The target is a glycosyl transferase family 1 domain-containing protein from the Microgenomates group.

Target sequence: MKDNYFLYVGNAYPHKNVQLLIRAAREAHARVIYVGKNDYFYQKLGVVPRTVSDAELTRLYKNADALVFPSLMEGFGLPAIEALRQGCPVIVSDIPVFHELLGESAIYVNPHDSHELARILASEIDKPKKLVKTYSWSKMARETLSIYEACNRVRSGE

Starting binder sequence: SPPFSDEPLTPDELARLKDVWLKAANSGNPELQRAMRRALYAAADAAEKGDPSAVEFIRFYRENFT

Structure prediction before any mutation:
């Protein structure tokens, strides 16, 4: 018997829209592993998330049928990027930040349509197209520090 | 001005970078937000490849922002 699962990574705050995934997974008879801290919102949803090591999280990404990340809004979207780097398909909300980040590398779903999501979870999901760009960590970190310091200089009454 | 260095991040630079996230993640400054996103994505890539400062930064990010 194959041990198939979908993956969710993060907290369960309302804007993460985890209830949509729960409803879609139930309709599709799909198993979902939730990774995160067991907060008030997870308890309210009746879901017990796993706390896992970095190594286990990498393994979970590599073996999942897809990461599902149906947020109504996001600033950074780190789990989607991490999943793609591990060759894990990503199913994300059709919102501007995910189009900016992921382009053609993601499957997009209406974050208000649990039936559409359920149909996707029940389908065969192809391996994702590769992300195109990489950046030097040291350079990007230093650029970020430089921009932040420039912002502070302007606010300090230059 | 010379381009930004590829040398490994120092502990002081990493601490300062964490402080940027704590103070400015919700600042609303589009230029800073784009830079922070790129740095975070670069951190994710470097952490997968075993860069110690990137591993530490990604762990910090997950603990505070997810």

Every structure and binding effect described here was predicted by computation, and none was measured.

## Variant 1: position 59

Swapping R to Y at position 59, in the binder's third helix, left the ranking about the same. Neither side chain kept up a contact with the target, so trading a charge for an aromatic ring apparently had little to disturb.

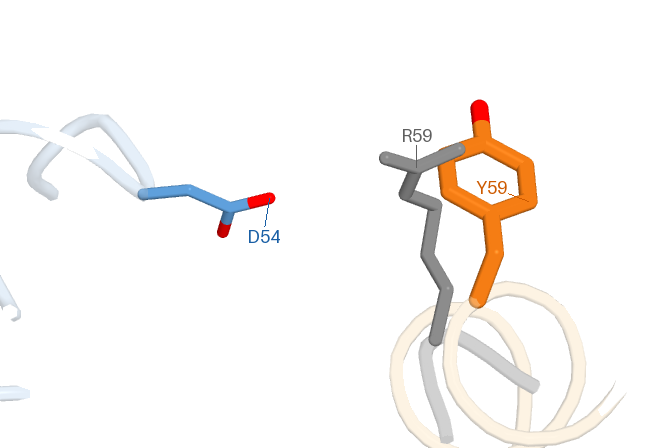
R to Y at position 59 near target D54, with the old side chain gray, the new one orange and the target's residues blue. Dashes in these pictures mark polar contacts in a single prediction; the discussion ignores those that don't recur across predictions.

## Variant 2: positions 33 and 54

Q to V at position 33, together with A to L at position 54, ranked lower than the parent. In the second helix, Q33 and V33 both only grazed target F76. In the third, A54 and L54 both lay against target W137. Leucine may have been too bulky beside that ring, but the contacts showed no clear cause, and either swap could have been responsible.

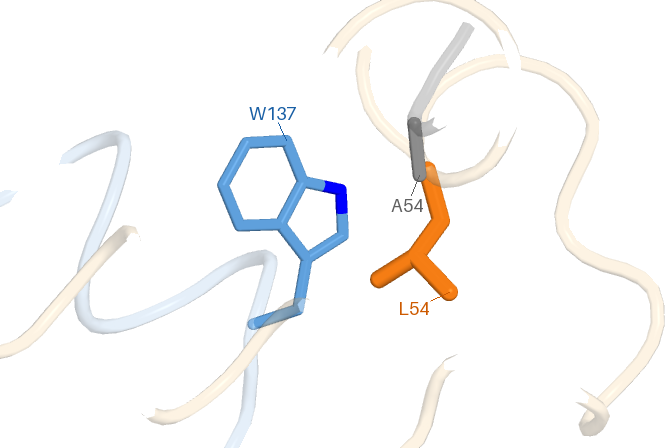
A to L at position 54, with target W137.

## Variant 3: positions 4 and 5

F to D at position 4 and S to D at position 5 made no real difference to the ranking. In the binder's N-terminal loop, F4 had rested on target K139, R142, E143 and S146, whereas D4 made just a backbone hydrogen bond to R142. Residue 5 moved its backbone hydrogen bond from target R142 to S138 and leaned on K139, which binder D6 no longer touched. The loop seemed able to rearrange at little cost.

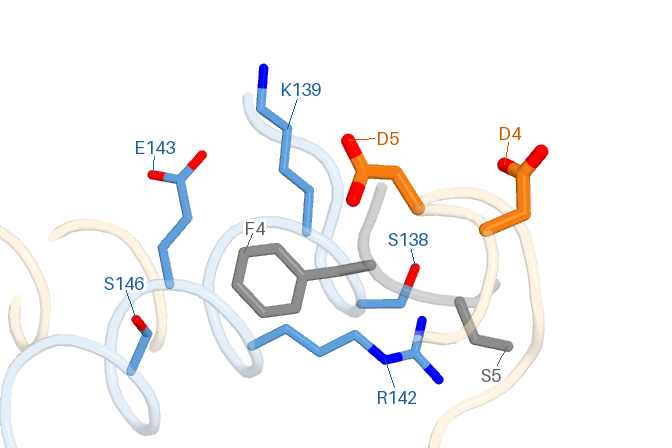
F to D at position 4 and S to D at position 5, with target S138, K139, R142, E143 and S146.

## Variant 4: position 5

On its own, S to D at position 5 also ranked level with the parent. D5 again left target R142 for a backbone hydrogen bond to S138 and a contact with K139. Binder F4 came away from target K139, R142 and E143, suggesting that its packing there was dispensable.

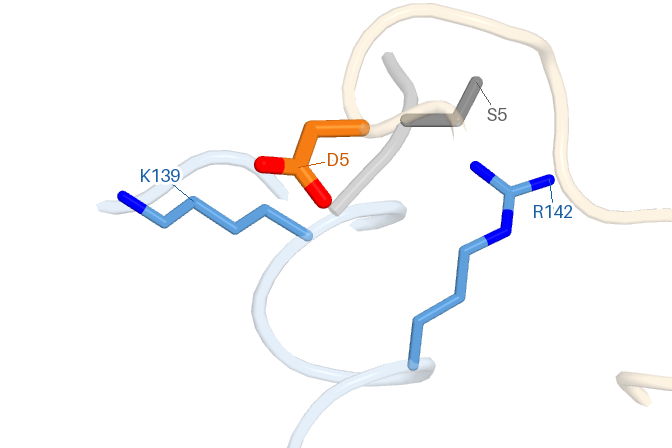
S to D at position 5, with target K139 and R142 and the old binder laid onto the new pose.

## Variant 5: position 41

The swap of Y to V at position 41 ranked higher and became the new parent. In the second helix, Y41 had hydrogen-bonded to the backbone of target F76, touched I81 and L101, and made a backbone hydrogen bond to R85. V41 kept I81, added target Y135 and gave up the rest, while binder A25 gained contact with target F76. A compact hydrophobic side chain may have let the helix settle better, outweighing the lost hydrogen bonds.

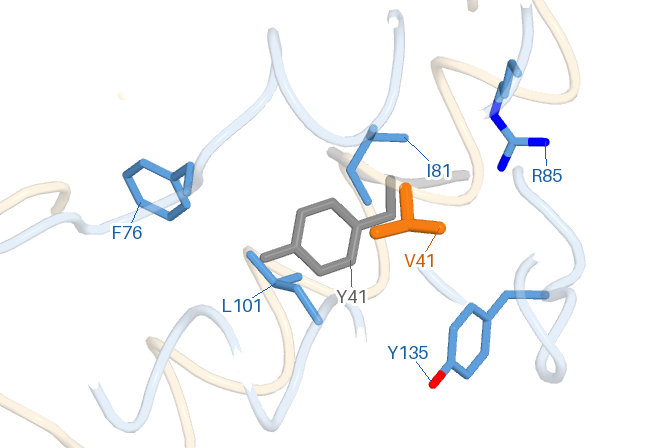
Y to V at position 41, with target F76, I81, R85, L101 and Y135.

## Variant 6: position 31

With E to Y at position 31, the ranking held steady. Both residues, early in the second helix, lay against target I147, and binder E13 picked up packing with target R142. A ring might seem a better partner for isoleucine, but it brought no evident benefit.

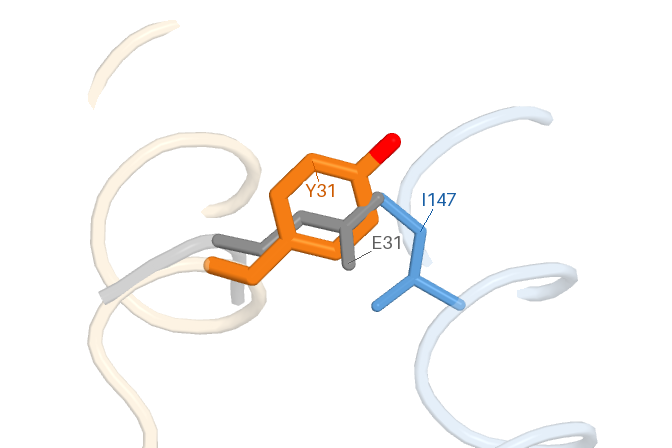
E to Y at position 31, with target I147.

## Variant 7: positions 5 and 32

Combining S to T at position 5 with L to A at position 32 ranked lower. T5 kept the backbone hydrogen bond to target R142 but not the packing, and binder D6 gained a backbone hydrogen bond to target S138. In the second helix, L32 had covered target I147 and Y148, whereas A32 scarcely reached I147. Losing that hydrophobic cover was the likelier cause, although the swaps were not separated.

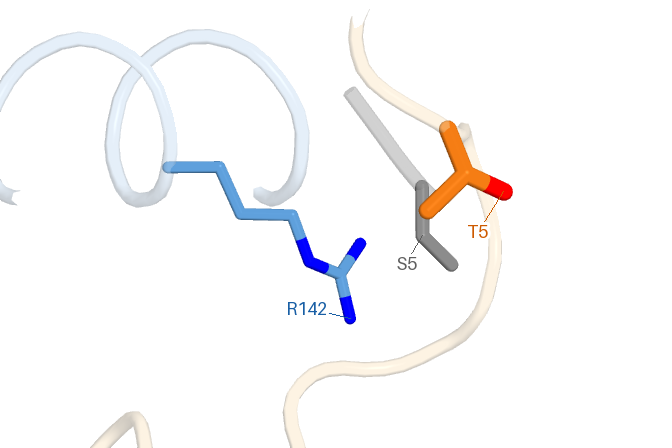
S to T at position 5, with target R142.

## Variant 8: position 21

W to F at position 21, in the first helix, ranked alongside the parent. Both rings sat against target F76, and binder E13 added packing with target R142. The smaller aromatic appeared sufficient for this contact.

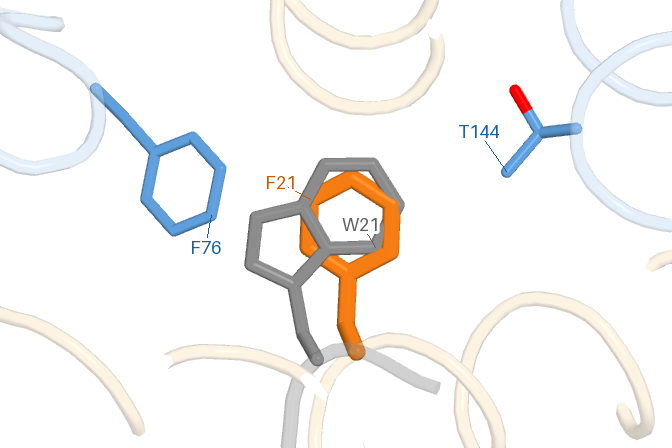
W to F at position 21, with target F76 and T144.

## Variant 9: positions 4 and 21

Pairing F to D at position 4 with W to F at position 21 left the ranking essentially unchanged. D4 only brushed target K139, giving up the broad contact of F4, while F21 stayed on target F76. Binder E7 lost its backbone hydrogen bond to target S138, binder A25 left F76, and binder E13 gained packing with target R142. Again, the design did not seem to depend on F4.

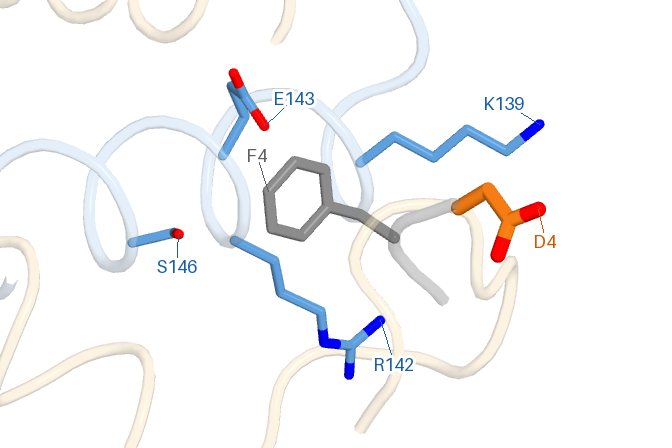
F to D at position 4, with target K139, R142, E143 and S146.

## Variant 10: position 29

The ranking hardly moved with N to D at position 29. This residue, in the loop between the first two helices, was at the very edge of target C151 in both forms, so the added charge probably had little to interact with.

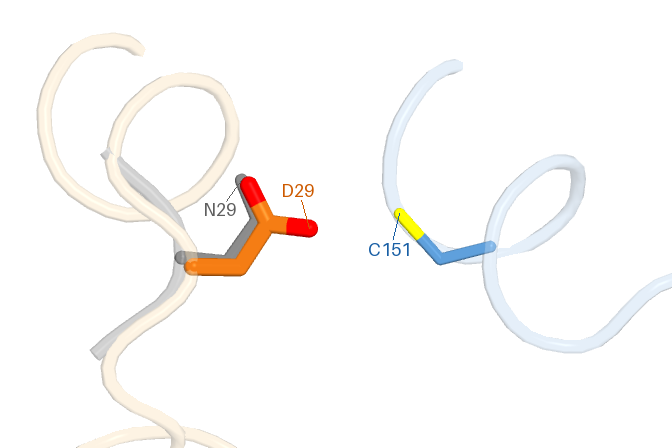
N to D at position 29, with target C151.

## Variant 11: position 17

L to I at position 17 ranked about even with the parent. From the first helix, L17 had touched target W137, A141, T144 and L145, and I17 kept all but W137. Binder E13 also slipped off target L145, and binder A25 off target F76. Retaining a similarly sized hydrophobic residue on this patch was apparently enough.

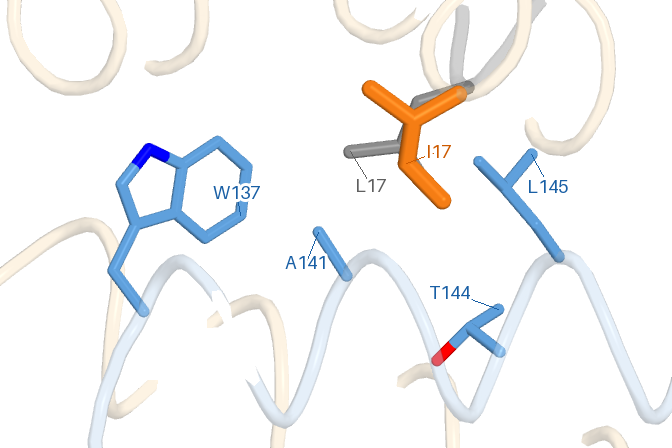
L to I at position 17, with target W137, A141, T144 and L145.

## Variant 12: position 13

Changing E to Q at position 13 had no appreciable effect on rank. The first helix's salt bridge to target R142 became a hydrogen bond, and the contact with target L145 remained. A neutral polar partner seemed to serve the arginine about as well as a charged one.

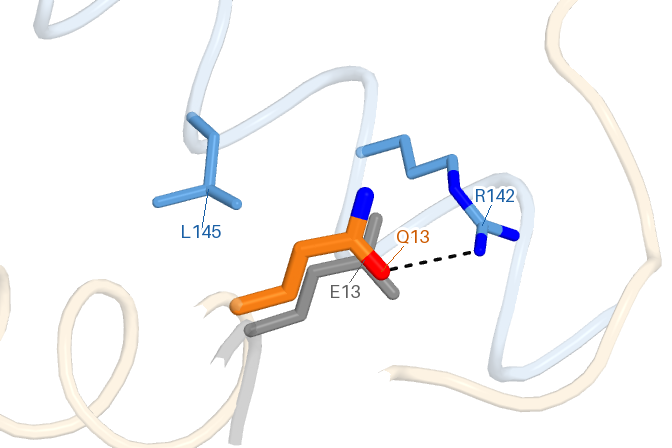
E to Q at position 13, with target R142 and L145.

## Variant 13: positions 42 and 45

A to G at position 42 plus D to E at position 45 ranked higher, and both second-helix swaps were carried forward. A42 had sat against target Y135, W137 and M140, while G42 only skimmed Y135 and W137. E45 kept the packing and salt bridge that D45 had made with target R85, and also reached T134. Binder T66 gained a backbone hydrogen bond to target N11.

Glycine usually destabilizes a helix, but here it may have eased a tight fit, or glutamate's extra reach may have helped. Neither swap was tried alone.

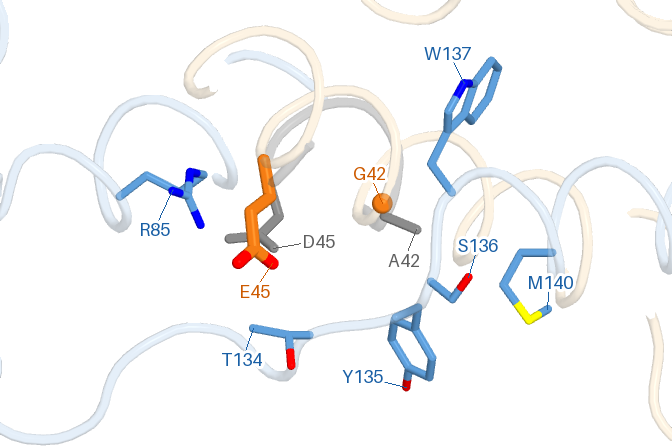
A to G at position 42 and D to E at position 45, with target R85, T134, Y135, S136, W137 and M140.

## Variant 14: position 13

Repeated on the new parent, E to Q at position 13 once more ranked about the same. Q13 replaced the salt bridge to target R142 with a hydrogen bond and this time lost target L145. The backbone hydrogen bond from binder T66 to target N11 also disappeared, so none of these looked essential.

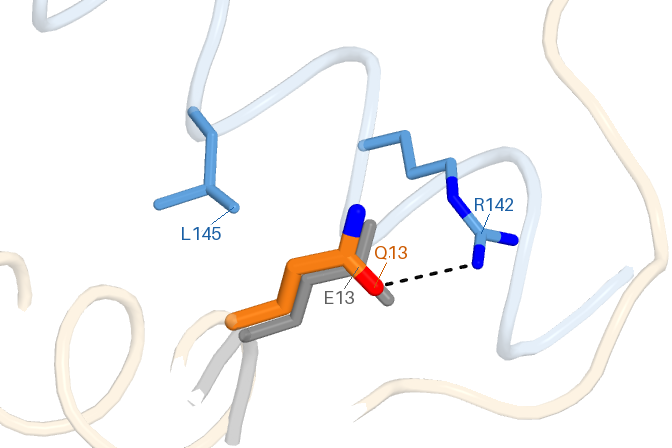
E to Q at position 13, with target R142 and L145.

## Variant 15: positions 13 and 32

The variant with E to Y at position 13 and L to N at position 32 ranked lower. Y13 lay against target R142 and L145 without a salt bridge, and N32 made only glancing contact with target I147, Y148 and C151. The backbone hydrogen bond to target S138 passed from binder E7 to D6, binder R37 stopped packing against target E100, and binder T66 lost its bond to target N11.

Since glutamine had shown the salt bridge to be expendable, suspicion fell on the polar residue at 32, though tyrosine's bulk could also have mattered.

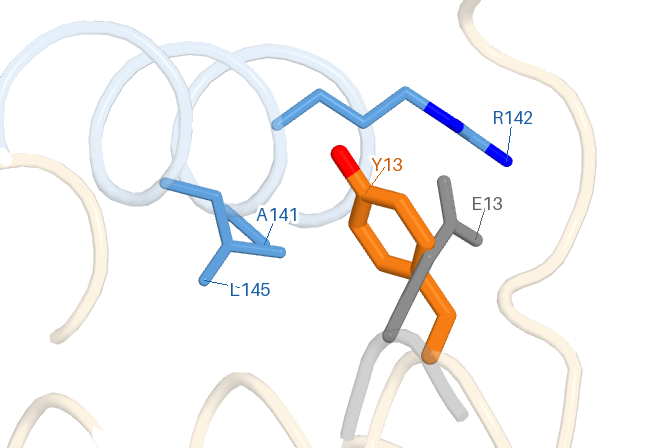
E to Y at position 13, with target A141, R142 and L145.

## Variant 16: positions 32 and 54

L to N at position 32 with A to V at position 54 came out lower than the parent. N32 still met target I147 and Y148, and V54 still met W137. Binder A39 gained contact with target W137 and binder E48 with R85, while binder L40 lost target L78. An amide on a hydrophobic patch or a branched residue crowding the tryptophan could each explain the drop. Both fit the earlier results at these positions, but neither was isolated.

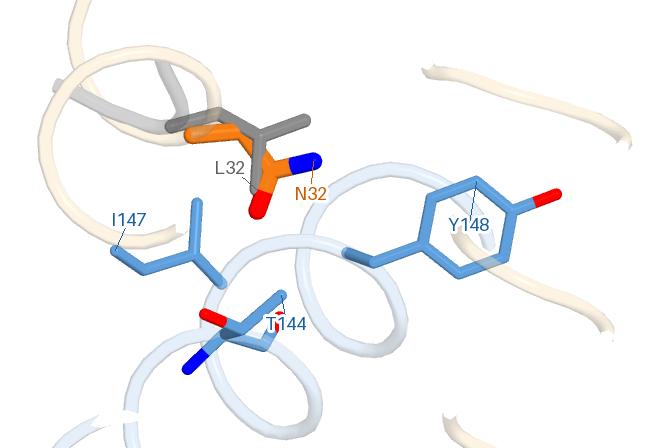
L to N at position 32, with target T144, I147 and Y148.

## Variant 17: positions 43 and 48

A lower ranking followed A to E at position 43 and E to N at position 48, both in the second helix. E43 put a charged group where alanine had rested on target W137. E48 had formed a salt bridge with target R85, whereas the shorter N48 just brushed Q86. Binder R37 also lost its packing with target E100, and binder T66 its bond to target N11. Charge beside the tryptophan, the missing salt bridge, or both may have been costly.

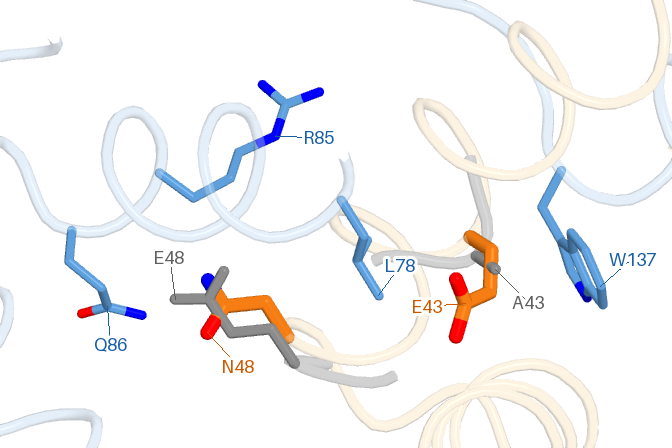
A to E at position 43 and E to N at position 48, with target L78, R85, Q86 and W137.

## Variant 18: positions 38 and 62

R to A at position 38 and R to K at position 62 together left the rank much as it was. In the second helix, A38 still touched target Y135 and M140, so arginine's long side chain seemed unnecessary. In the third, R62 had formed salt bridges with target D54 and E82, while K62 kept the one to E82 and added contact with target L78. Binder E13 gained packing with target R142, and binder T66 lost its bond to target N11.

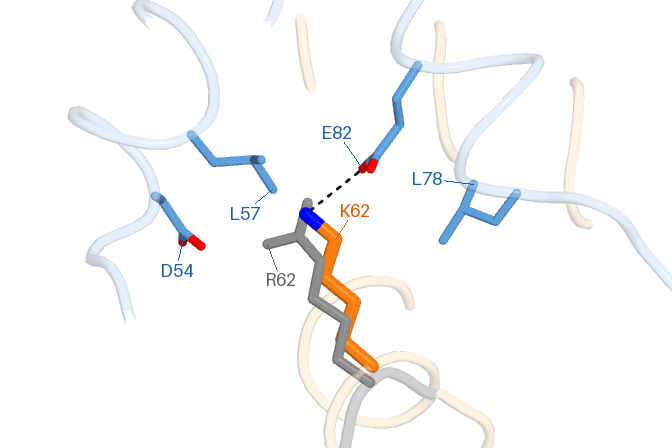
R to K at position 62, with target D54, L57, L78 and E82.

## Variant 19: position 66

T to L at position 66, the binder's C-terminal residue, ranked higher and was kept. T66 had offered a backbone hydrogen bond to target N11, which had often vanished in other variants. L66 instead nestled against target G10 and P79. The larger hydrophobic side chain probably gave the chain's end a better anchor on that small nonpolar surface.

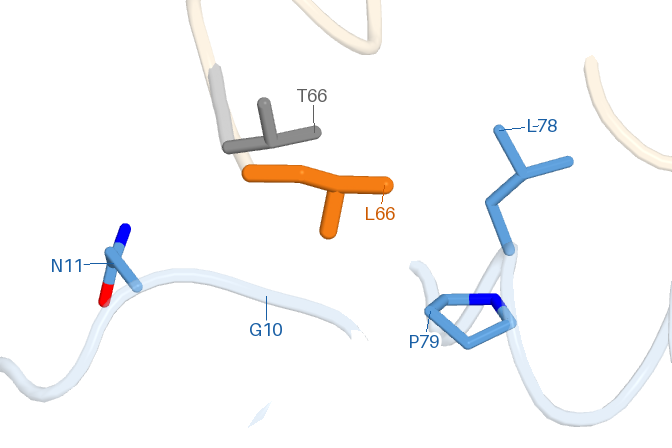
T to L at position 66, with target G10, N11, L78 and P79.

## What this target wants from a binder

The best design carried Y to V at position 41, A to G at 42, D to E at 45 and T to L at 66. It ranked far higher than the start, with a confidently predicted interface.

Final binder sequence: SPPFSDEPLTPDELARLKDVWLKAANSGNPELQRAMRRALVGAAEAAEKGDPSAVEFIRFYRENFL

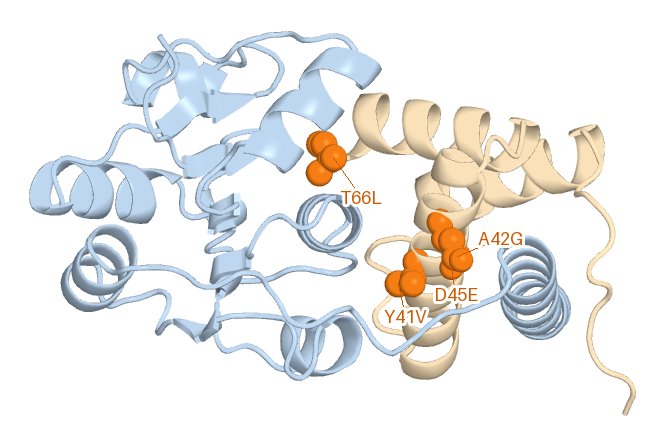
The whole final complex, with the target pale blue, the binder pale orange and the side chains that differ from the start as orange spheres.

The predictions favored hydrophobic cover of two regions. Along the target helix running through W137 and Y148, the binder used L9, L17, V20, L32 and F57. Around target F76, L78 and I81, it used W21, M36, L40, V41, I58 and Y61. Many of these were never varied. The clearest single gains came from compact valine at 41 and leucine at 66, while 17 accepted isoleucine and 21 phenylalanine.

The predictions also favored keeping leucine at 32 and small residues at 43 and 54, facing target W137. Shrinking 32 or making it polar, enlarging 54 and charging 43 all looked worth avoiding, though each was tested only alongside another swap. Glycine at 42 was likewise favored only as a pair with glutamate at 45.

Around this core, the final model placed binder E45 and E48 by target R85, with E48 forming the salt bridge, and paired binder R16, R37 and R62 with target E149, E100 and E82, respectively. The predictions supported keeping acids near R85, but tolerated glutamine at 13 and lysine at 62. Swaps at binder positions 4, 29, 31, 38 and 59, and aspartate at 5, offered no evident gain in predicted binding.